Target, an HPr family phosphocarrier protein from a Betaproteobacteria bacterium: MQTRLIELTNRLGLHARACAKIVRVASQFRCNISLVWNGRCASASSIMAVMLLAASVGATIRVETSGPDEAEAMTAMVELIAGQFGEDR

Starting minibinder: MTEEEVDEAFDAADEFIIEVKKFLDSLPNPDPKSPAVQKKIAKYRKQWARLFKVLSRVNKYAKENGMPFPEEVDESAFDEFLGDYFEKENQ

Computed backbone of the complex, before any changes:
Amino acid sequence: MQTRLIELTNRLGLHARACAKIVRVASQFRCNISLVWNGRCASASSIMAVMLLAASVGATIRVETSGPDEAEAMTAMVELIAGQFGEDR
Amino acid sequence: MTEEEVDEAFDAADEFIIEVKKFLDSLPNPDPKSPAVQKKIAKYRKQWARLFKVLSRVNKYAKENGMPFPEEVDESAFDEFLGDYFEKENQ
Repeated sequence: MQTRLIELTNRLGLHARACAKIVRVASQFRCNISLVWNGRCASASSIMAVMLLAASVGATIRVETSGPDEAEAMTAMVELIAGQFGEDR
Repeated sequence: MTEEEVDEAFDAADEFIIEVKKFLDSLPNPDPKSPAVQKKIAKYRKQWARLFKVLSRVNKYAKENGMPFPEEVDESAFDEFLGDYFEKENQ
């Protein structure tokens, strides 16, 4: 199991399009991927759960990966978030 | 379903989440049993049900076009969010 803290730096935070990208990336991996914010845990396989975290810019999200490809999944999630979900700000 | 309709669904979801957060954050002493709070929650629950149906259509559209879509839309997530919110705010 891997755990990483990462700060949201895109203006809209975990808005619907960002959450959709999280779910799409997570679907490429076999491991369980979770995002934790403000005492709530959301499976990265559920767009509704991730949106309901409602984390805004500046929030520090805990990403958890557990399974056969957990290292690769962590790298992908960190790159997605650090790249501001591929958005132009 | 078109890509524009998908975008509209995502915009509606964002507006709903923002509205619900604004309401909950505006409560000086949140009490889930307050009649006024319960009335607003009932309104939001109806809006959530409509949003759930729209996002379920997005999921079906993605599956029909051979796009990877790994998850069923979780209708109970809103009830869990409300439960967590009121428990956390009372600490």

The site on the target is mostly helical. One stretch presents Ala16, Arg17 and Ala20, another presents the nonpolar Ile47, Met48, Met51 and Leu52, and Arg40 sits on a nearby strand. The binder meets them with three helices and the loop between its second and third.

Every structure and every effect on binding here comes from computation, not experiment. Each round makes replacements in the template, the best binder so far, and is compared with it.

Round 1 changes lysine 21 to arginine and leucine 55 to arginine. Lys21, in the first helix, hydrogen bonds to the backbone of target Ala54, while Leu55, in the second, rests on target Met48. The predicted effect is a looser hold, and the starting design remains the template. No reliable pose emerges, though a charge beside methionine is a plausible cost.

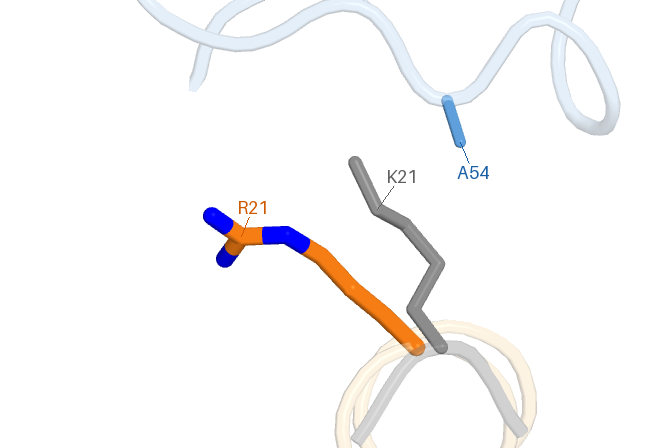
Lysine 21 to arginine, overlaid on the template's pose near target Ala54, with the old side chain gray, the new one orange and target residues blue. The close-ups each come from a single predicted structure, whose polar contacts are dashed; some don't hold up in repeat predictions, and the text doesn't count them.

Round 2 takes alanine 13 to valine and isoleucine 17 to leucine in the first helix, and glutamate 71 to aspartate in the loop. The old residues touch target Met51, Leu52 and Ser45, respectively. Predicted binding is impaired, and the set is dropped. The pose is too uncertain to show why such conservative replacements fare poorly.

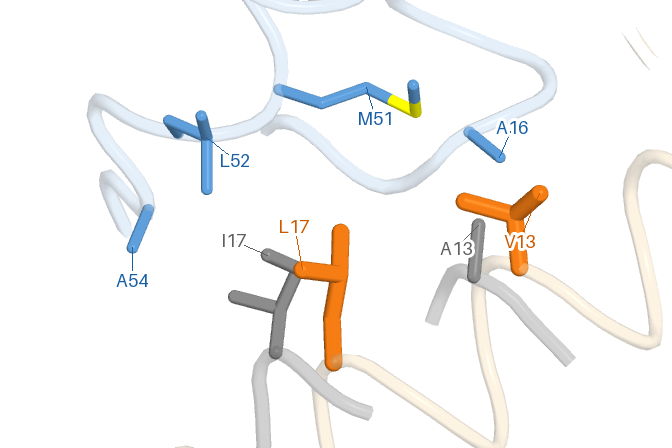
Isoleucine 17 to leucine and alanine 13 to valine, with target Ala16, Met51, Leu52 and Ala54.

Round 3 changes aspartate 14 to glutamate and leucine 51 to glutamate. Asp14 lies against target His15 and Ala16, hydrogen bonding to the latter's backbone, and Leu51 touches target Met48. With these, the modelled hold loosens sharply, and neither is kept. There is no dependable pose. A longer acid may overshoot the backbone bond, and a charge may suit Met48 poorly.

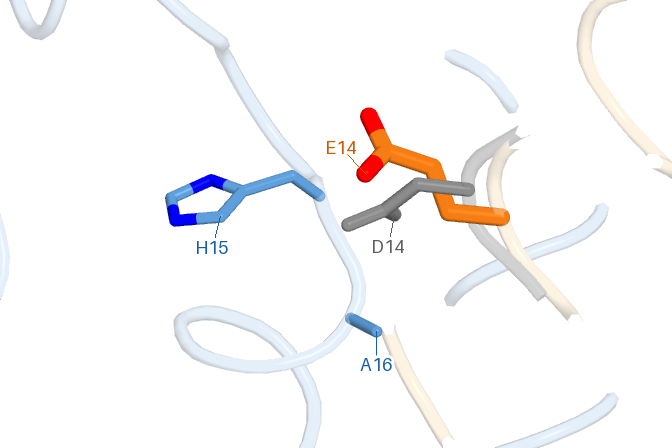
Aspartate 14 to glutamate, overlaid on the template's pose beside target His15 and Ala16.

Round 4 tries leucine 55 to valine, at the contact with target Met48, and alanine 77 to isoleucine, where the third helix grazes target Arg40 and Leu52. The predicted hold is about the same, so the template stands. Val55 still reaches Met48, and Ile77 settles against target Ala49 and Leu52. Binder Val73 loses Met48, however, so gains and losses may cancel.

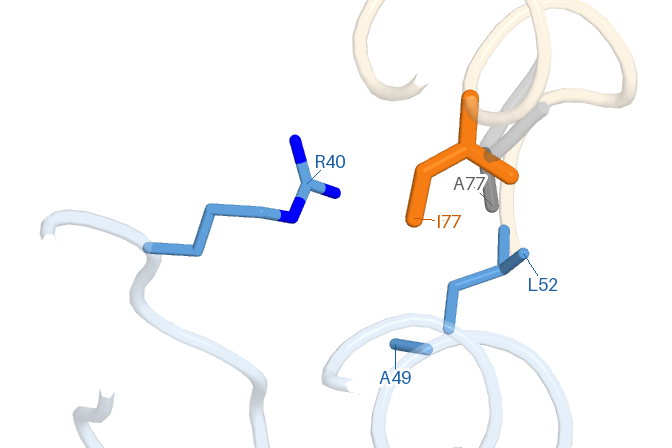
Alanine 77 to isoleucine, with target Arg40, Ala49 and Leu52.

Round 5 makes lysine 21 to arginine alone, at the backbone bond to target Ala54. Predicted binding is impaired, and lysine stays. No trustworthy pose explains it, but this replacement is costly by itself, so round 1 cannot simply be blamed on Arg55.

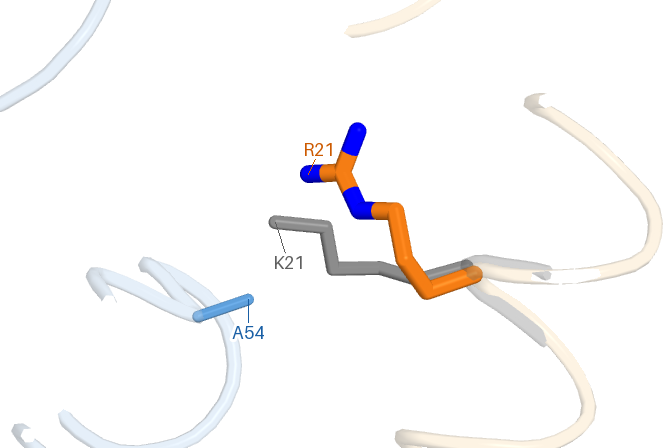
Lysine 21 to arginine, overlaid on the template's pose next to target Ala54.

Round 6 changes phenylalanine 10 to methionine, aspartate 11 to tryptophan and alanine 13 to valine. Phe10 covers target Ala16, Arg17, Ala20 and Ile47, Asp11 forms a salt bridge with Arg17, and Ala13 meets target Met51. The computed hold loosens, and all are discarded. The pose is unresolved, and losing the ring, losing the charge or crowding Met51 could each contribute.

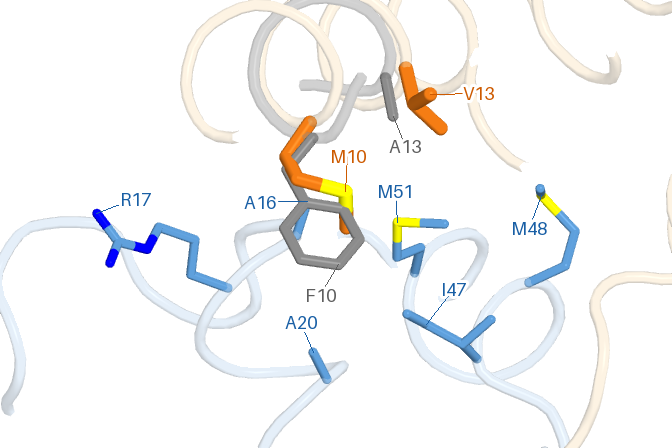
Phenylalanine 10 to methionine and alanine 13 to valine, with target Ala16, Arg17, Ala20, Ile47, Met48 and Met51.

Round 7 pairs alanine 77 to histidine with aspartate 84 to glutamate. Ala77 skims target Arg40 and Leu52, and Asp84 forms a salt bridge with Arg40. The expected effect is a looser hold, so the template is unchanged. Without a settled pose, a polar ring near Leu52 and an overlong acid are only possible explanations.

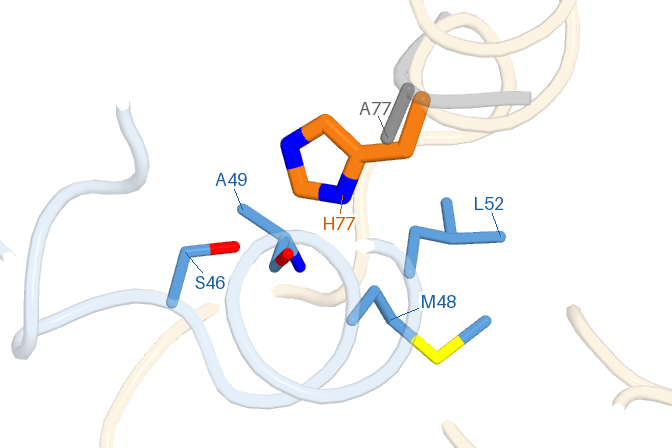
Alanine 77 to histidine, overlaid on the template's pose among target Ser46, Met48, Ala49 and Leu52.

Round 8 changes phenylalanine 69 to threonine, at a loop position with no steady target contact. Predicted binding is roughly preserved, and the replacement is not adopted. Thr69 only brushes target Ser27, which suggests the ring adds little to the interface.

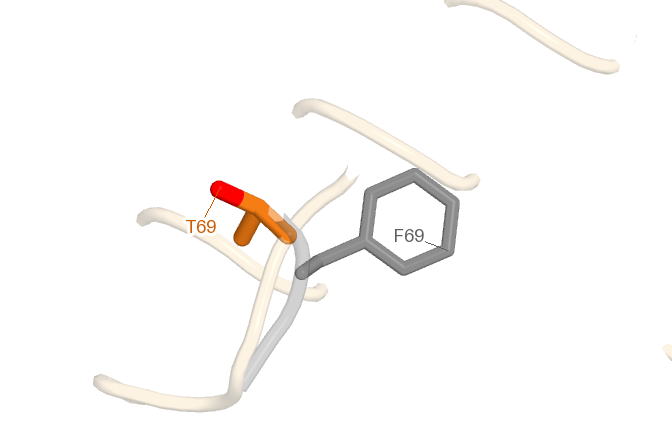
Phenylalanine 69 to threonine, with no target residue close enough to draw.

Round 9 takes phenylalanine 81 to tyrosine and lysine 88 to histidine, both in the third helix. Phe81 lies against target Arg40 and Leu52, and Lys88 grazes target Asn38. The modelled hold is essentially unchanged, and the template stays. Tyr81 keeps the same partners, apparently because the ring survives, while His88 just reaches target Gly39.

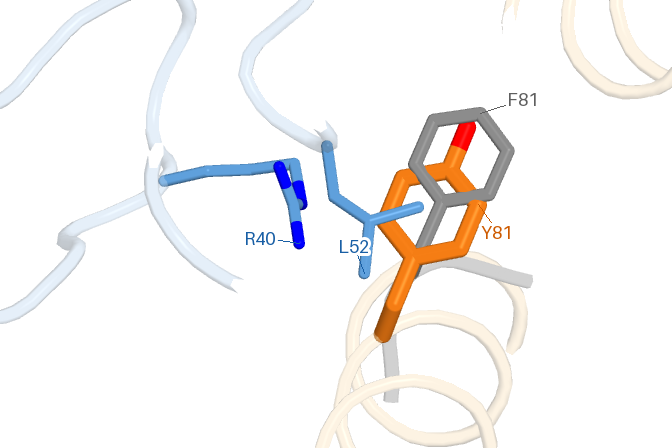
Phenylalanine 81 to tyrosine, with target Arg40 and Leu52.

Round 10 changes glutamate 71 to glycine, where the loop leans on target Ser45. The predicted hold is tighter, and this becomes the template. Gly71 only skims target Val23 and Ser45, but binder Phe52 now meets target Met48. Removing the side chain, or freeing the backbone, may let the binder seat better.

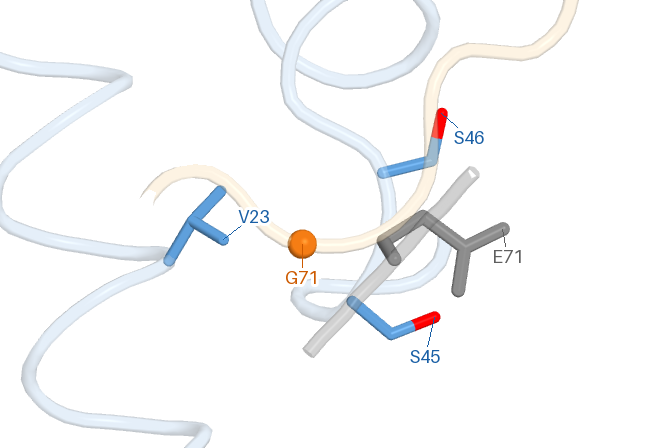
Glutamate 71 to glycine, with target Val23, Ser45 and Ser46.

Round 11 combines leucine 55 to alanine, phenylalanine 69 to valine and phenylalanine 81 to lysine. Leu55 touches target Met48, Phe69 now grazes target Ala20 and Arg24, and Phe81 spans target Arg40 and Leu52. Predicted binding is severely impaired, and none is kept. No reliable pose is found. Ala55 probably gives up nonpolar contact, while Lys81 would put a positive charge near Arg40.

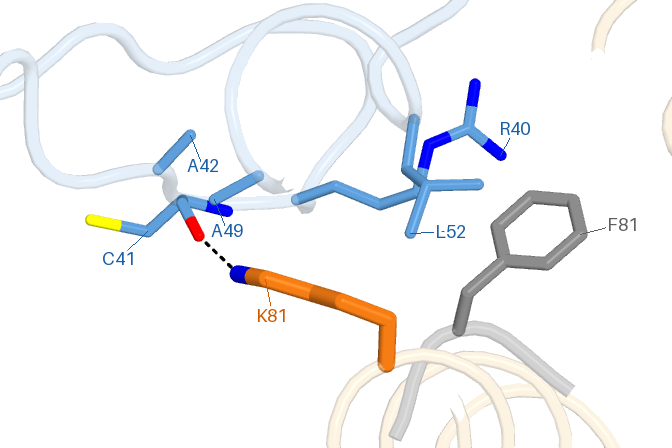
Phenylalanine 81 to lysine, with target Arg40, Cys41, Ala42, Ala49 and Leu52.

Round 12 changes leucine 51 to arginine, phenylalanine 69 to glutamine and lysine 88 to glutamine. Leu51 rests on target Met48, Phe69 skims target Ala20 and Arg24, and Lys88 now hydrogen bonds to the backbone of target Asn38. The computed hold loosens, and the template stands. Gln88 keeps the bond, Gln69 has no steady partner, and Arg51 hardly reaches Met48. The reduced cover of that methionine is a likely contributor.

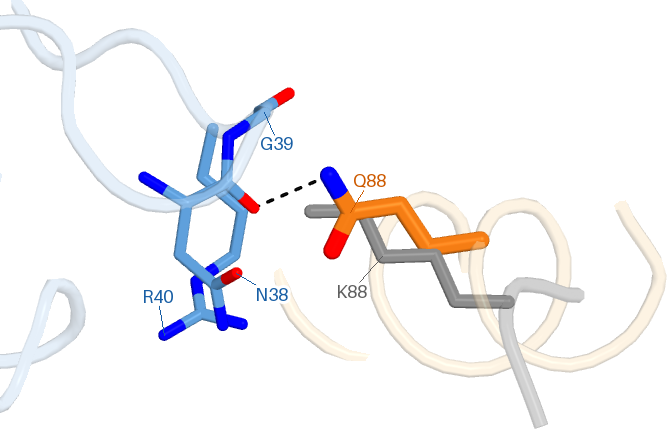
Lysine 88 to glutamine, with target Asn38, Gly39 and Arg40.

Round 13 tries leucine 51 to phenylalanine and lysine 88 to tyrosine, at those same contacts with target Met48 and Asn38. The predicted hold is looser, and both are dropped. Tyr88 lies on target Gly39, but Phe51 makes no lasting contact. Binder Ala13 loses target Met51, and binder Lys21 nears the like charge of target Arg40. Position 51 may need leucine's shape as well as its nonpolar character.

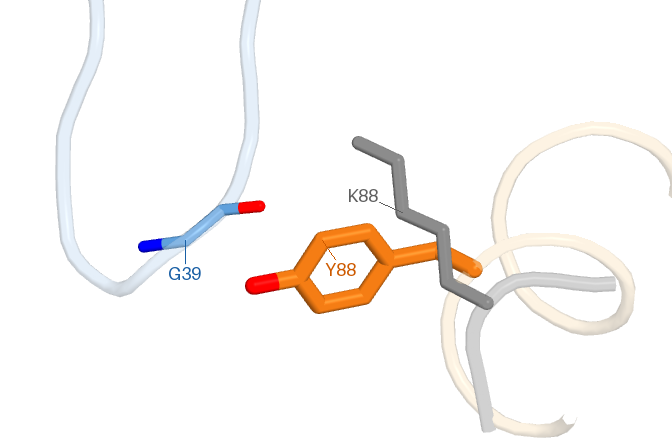
Lysine 88 to tyrosine near target Gly39, with the old binder overlaid on the new pose.

Round 14 changes proline 70 to leucine and glutamate 87 to alanine. Pro70, in the loop, sits against target Ile47, while Glu87, in the third helix, has no steady partner. Predicted binding is improved, and both enter the template. Leu70 lightly touches target Ala20, Val23 and Ile47, and Ala87 stays clear. These contacts explain little, though a more flexible loop or a steadier helix could help.

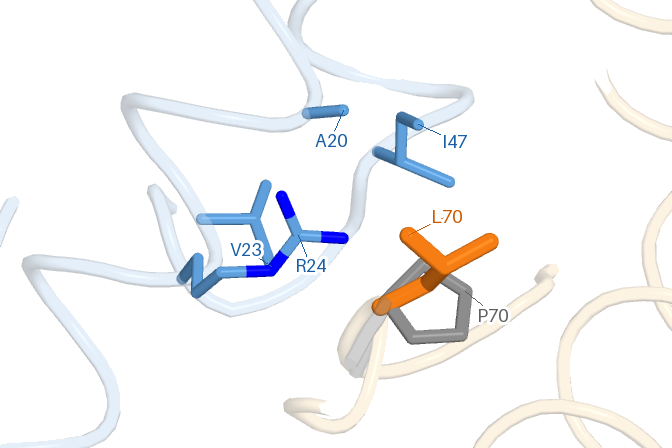
Proline 70 to leucine, with target Ala20, Val23, Arg24 and Ile47.

Round 15 takes phenylalanine 69 to threonine and lysine 88 to leucine. Phe69 grazes target Arg24, and Lys88 bonds to the backbone of target Asn38. The modelled hold tightens, and both are carried forward. Thr69 has no steady contact and Leu88 only brushes Asn38, so the contacts do not account for the gain. Thr69 alone was neutral in round 8, which hints at Leu88, but the template has since changed.

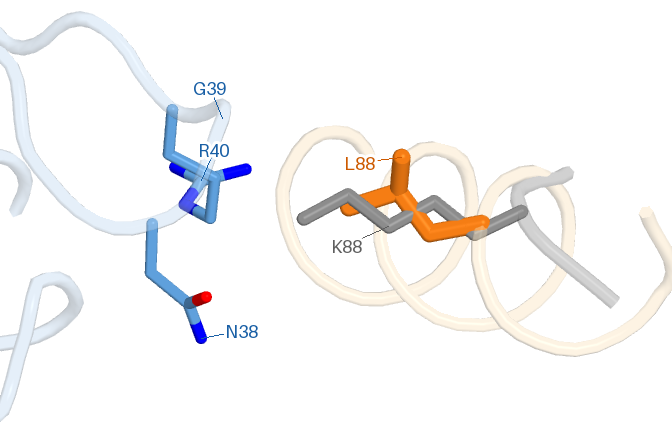
Lysine 88 to leucine, with target Asn38, Gly39 and Arg40.

Round 16 changes glycine 71 to alanine, glutamate 72 to leucine and phenylalanine 81 to tyrosine. Gly71 skims target Val23 and Ser45. Glu72 makes a backbone-to-backbone hydrogen bond with Ser45 and touches target Ser46, while Phe81 meets target Arg40 and Leu52. The predicted hold is far looser, and the set is rejected. The pose shifts: Ala71 loses contact, Leu72 moves to Val23, and Tyr81 lies on target Met48, Ala49 and Leu52. Binder Asp11 also loses its salt bridge to target Arg17. Since round 9 tolerated Tyr81, the loop replacements are the likelier cause.

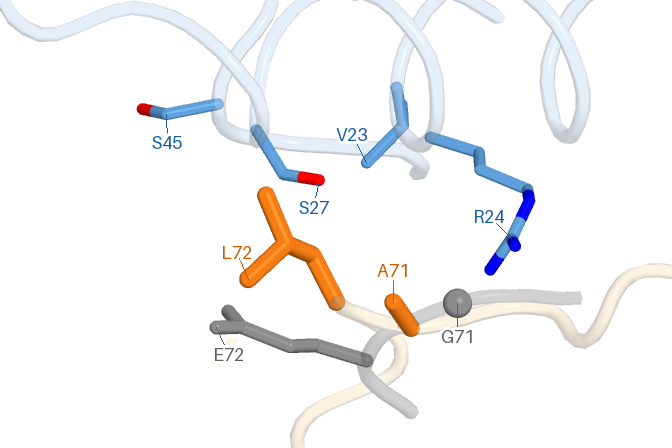
Glutamate 72 to leucine and glycine 71 to alanine near target Val23, Arg24, Ser27 and Ser45, with the old binder overlaid on the new pose.

Round 17 changes tryptophan 48 to serine, phenylalanine 52 to valine and alanine 62 to arginine, all in the second helix. Trp48 lies on target Met48 and Leu52, Phe52 also meets Met48, and Ala62 has no steady partner. Predicted binding is improved, and the variant becomes the template. Ser48 and Val52 only graze Met48, and Arg62 stays off the target. Binder Leu51 gains contact with Met48 and binder Phe10 with target Ala20, so shedding bulk may let other side chains seat more closely.

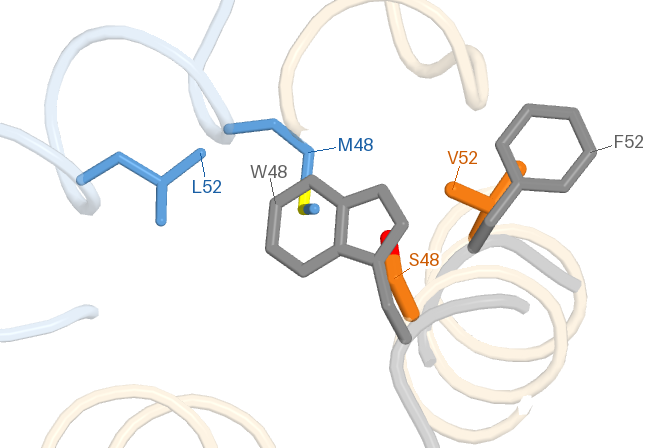
Tryptophan 48 to serine and phenylalanine 52 to valine, with target Met48 and Leu52.

Round 18 combines phenylalanine 10 to valine, valine 73 to methionine and leucine 88 to serine. Phe10 covers target Ala16, Arg17 and Ala20, Val73 grazes target Ile47 from the loop, and Leu88 now rests on target Gly39 and Arg40. The computed hold loosens greatly, and none is retained. Met73 reaches Ile47, but Val10 misses Ala20 and Ser88 loses its partners. Binder Glu72, Ala77 and Phe78 lose contacts too, suggesting a poorer fit across the interface.

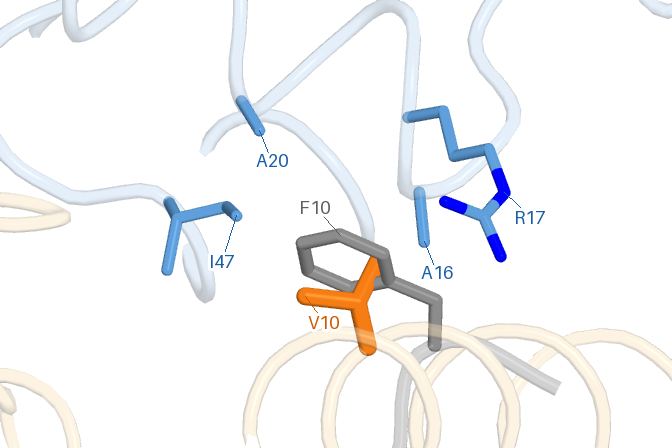
Phenylalanine 10 to valine, with target Ala16, Arg17, Ala20 and Ile47.

Round 19 makes phenylalanine 10 to glutamate alone, over target Ala16, Arg17 and Ala20. The predicted hold is far looser, and phenylalanine stays. Glu10 touches only Ala16 and forms no salt bridge with Arg17. This patch seems to need a broad nonpolar face, consistent with the rounds containing methionine and valine here.

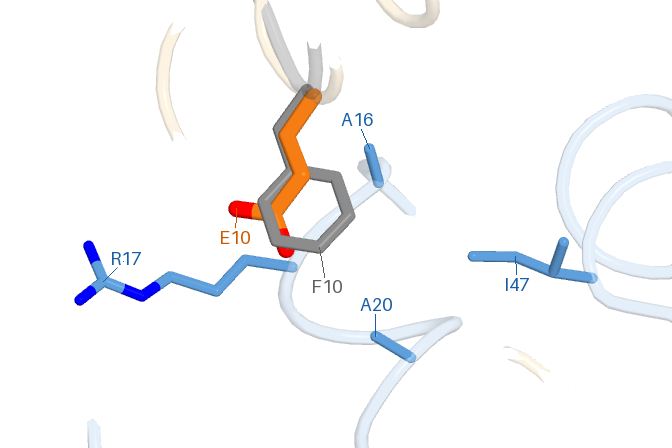
Phenylalanine 10 to glutamate, with target Ala16, Arg17, Ala20 and Ile47.

The best design is the template from round 17, predicted to bind far better than the start and modelled with a confident interface. It carries Ser48, Val52, Arg62, Thr69, Leu70, Gly71, Ala87 and Leu88.

Final minibinder: MTEEEVDEAFDAADEFIIEVKKFLDSLPNPDPKSPAVQKKIAKYRKQSARLVKVLSRVNKYRKENGMPTLGEVDESAFDEFLGDYFALENQ

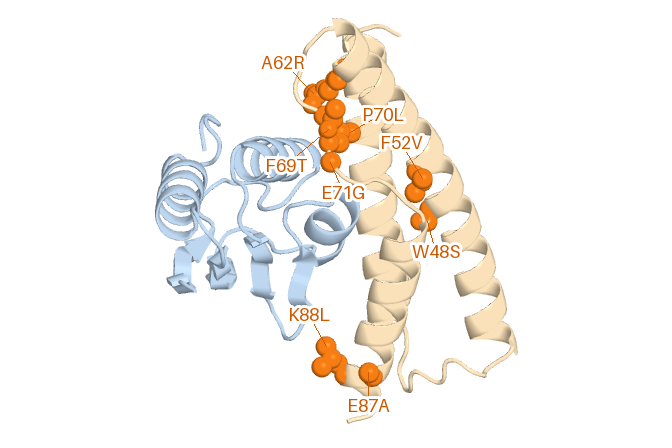
The final complex, with the target pale blue, the binder pale orange and side chains that differ from the start as orange spheres.

For this target, the predictions favor an aromatic ring at binder position 10 over target Ala16, Arg17 and Ala20. Flanking it, binder Asp7 pairs with Arg17 and binder Asp14 bonds to the Ala16 backbone. Target Met48, Met51 and Leu52 are best served by fitted nonpolar side chains, supplied by binder Ala13, Ile17, Leu51, Leu55, Ala77 and Phe78. Binder position 81 suits a ring spanning target Arg40 and Leu52, with binder Asp84 and Leu88 also against Arg40. In the loop, the models favor Leu70 on target Ile47, glycine at 71, and the backbone bond from Glu72 to target Ser45.

The predictions argue against glutamate at binder position 10 and arginine at 21, each tested alone. On the weaker evidence of combined replacements, they also disfavor charges at 51, 55 and 81, altering the Gly71 and Glu72 pair, and large rings at 48 and 52 beside target Met48.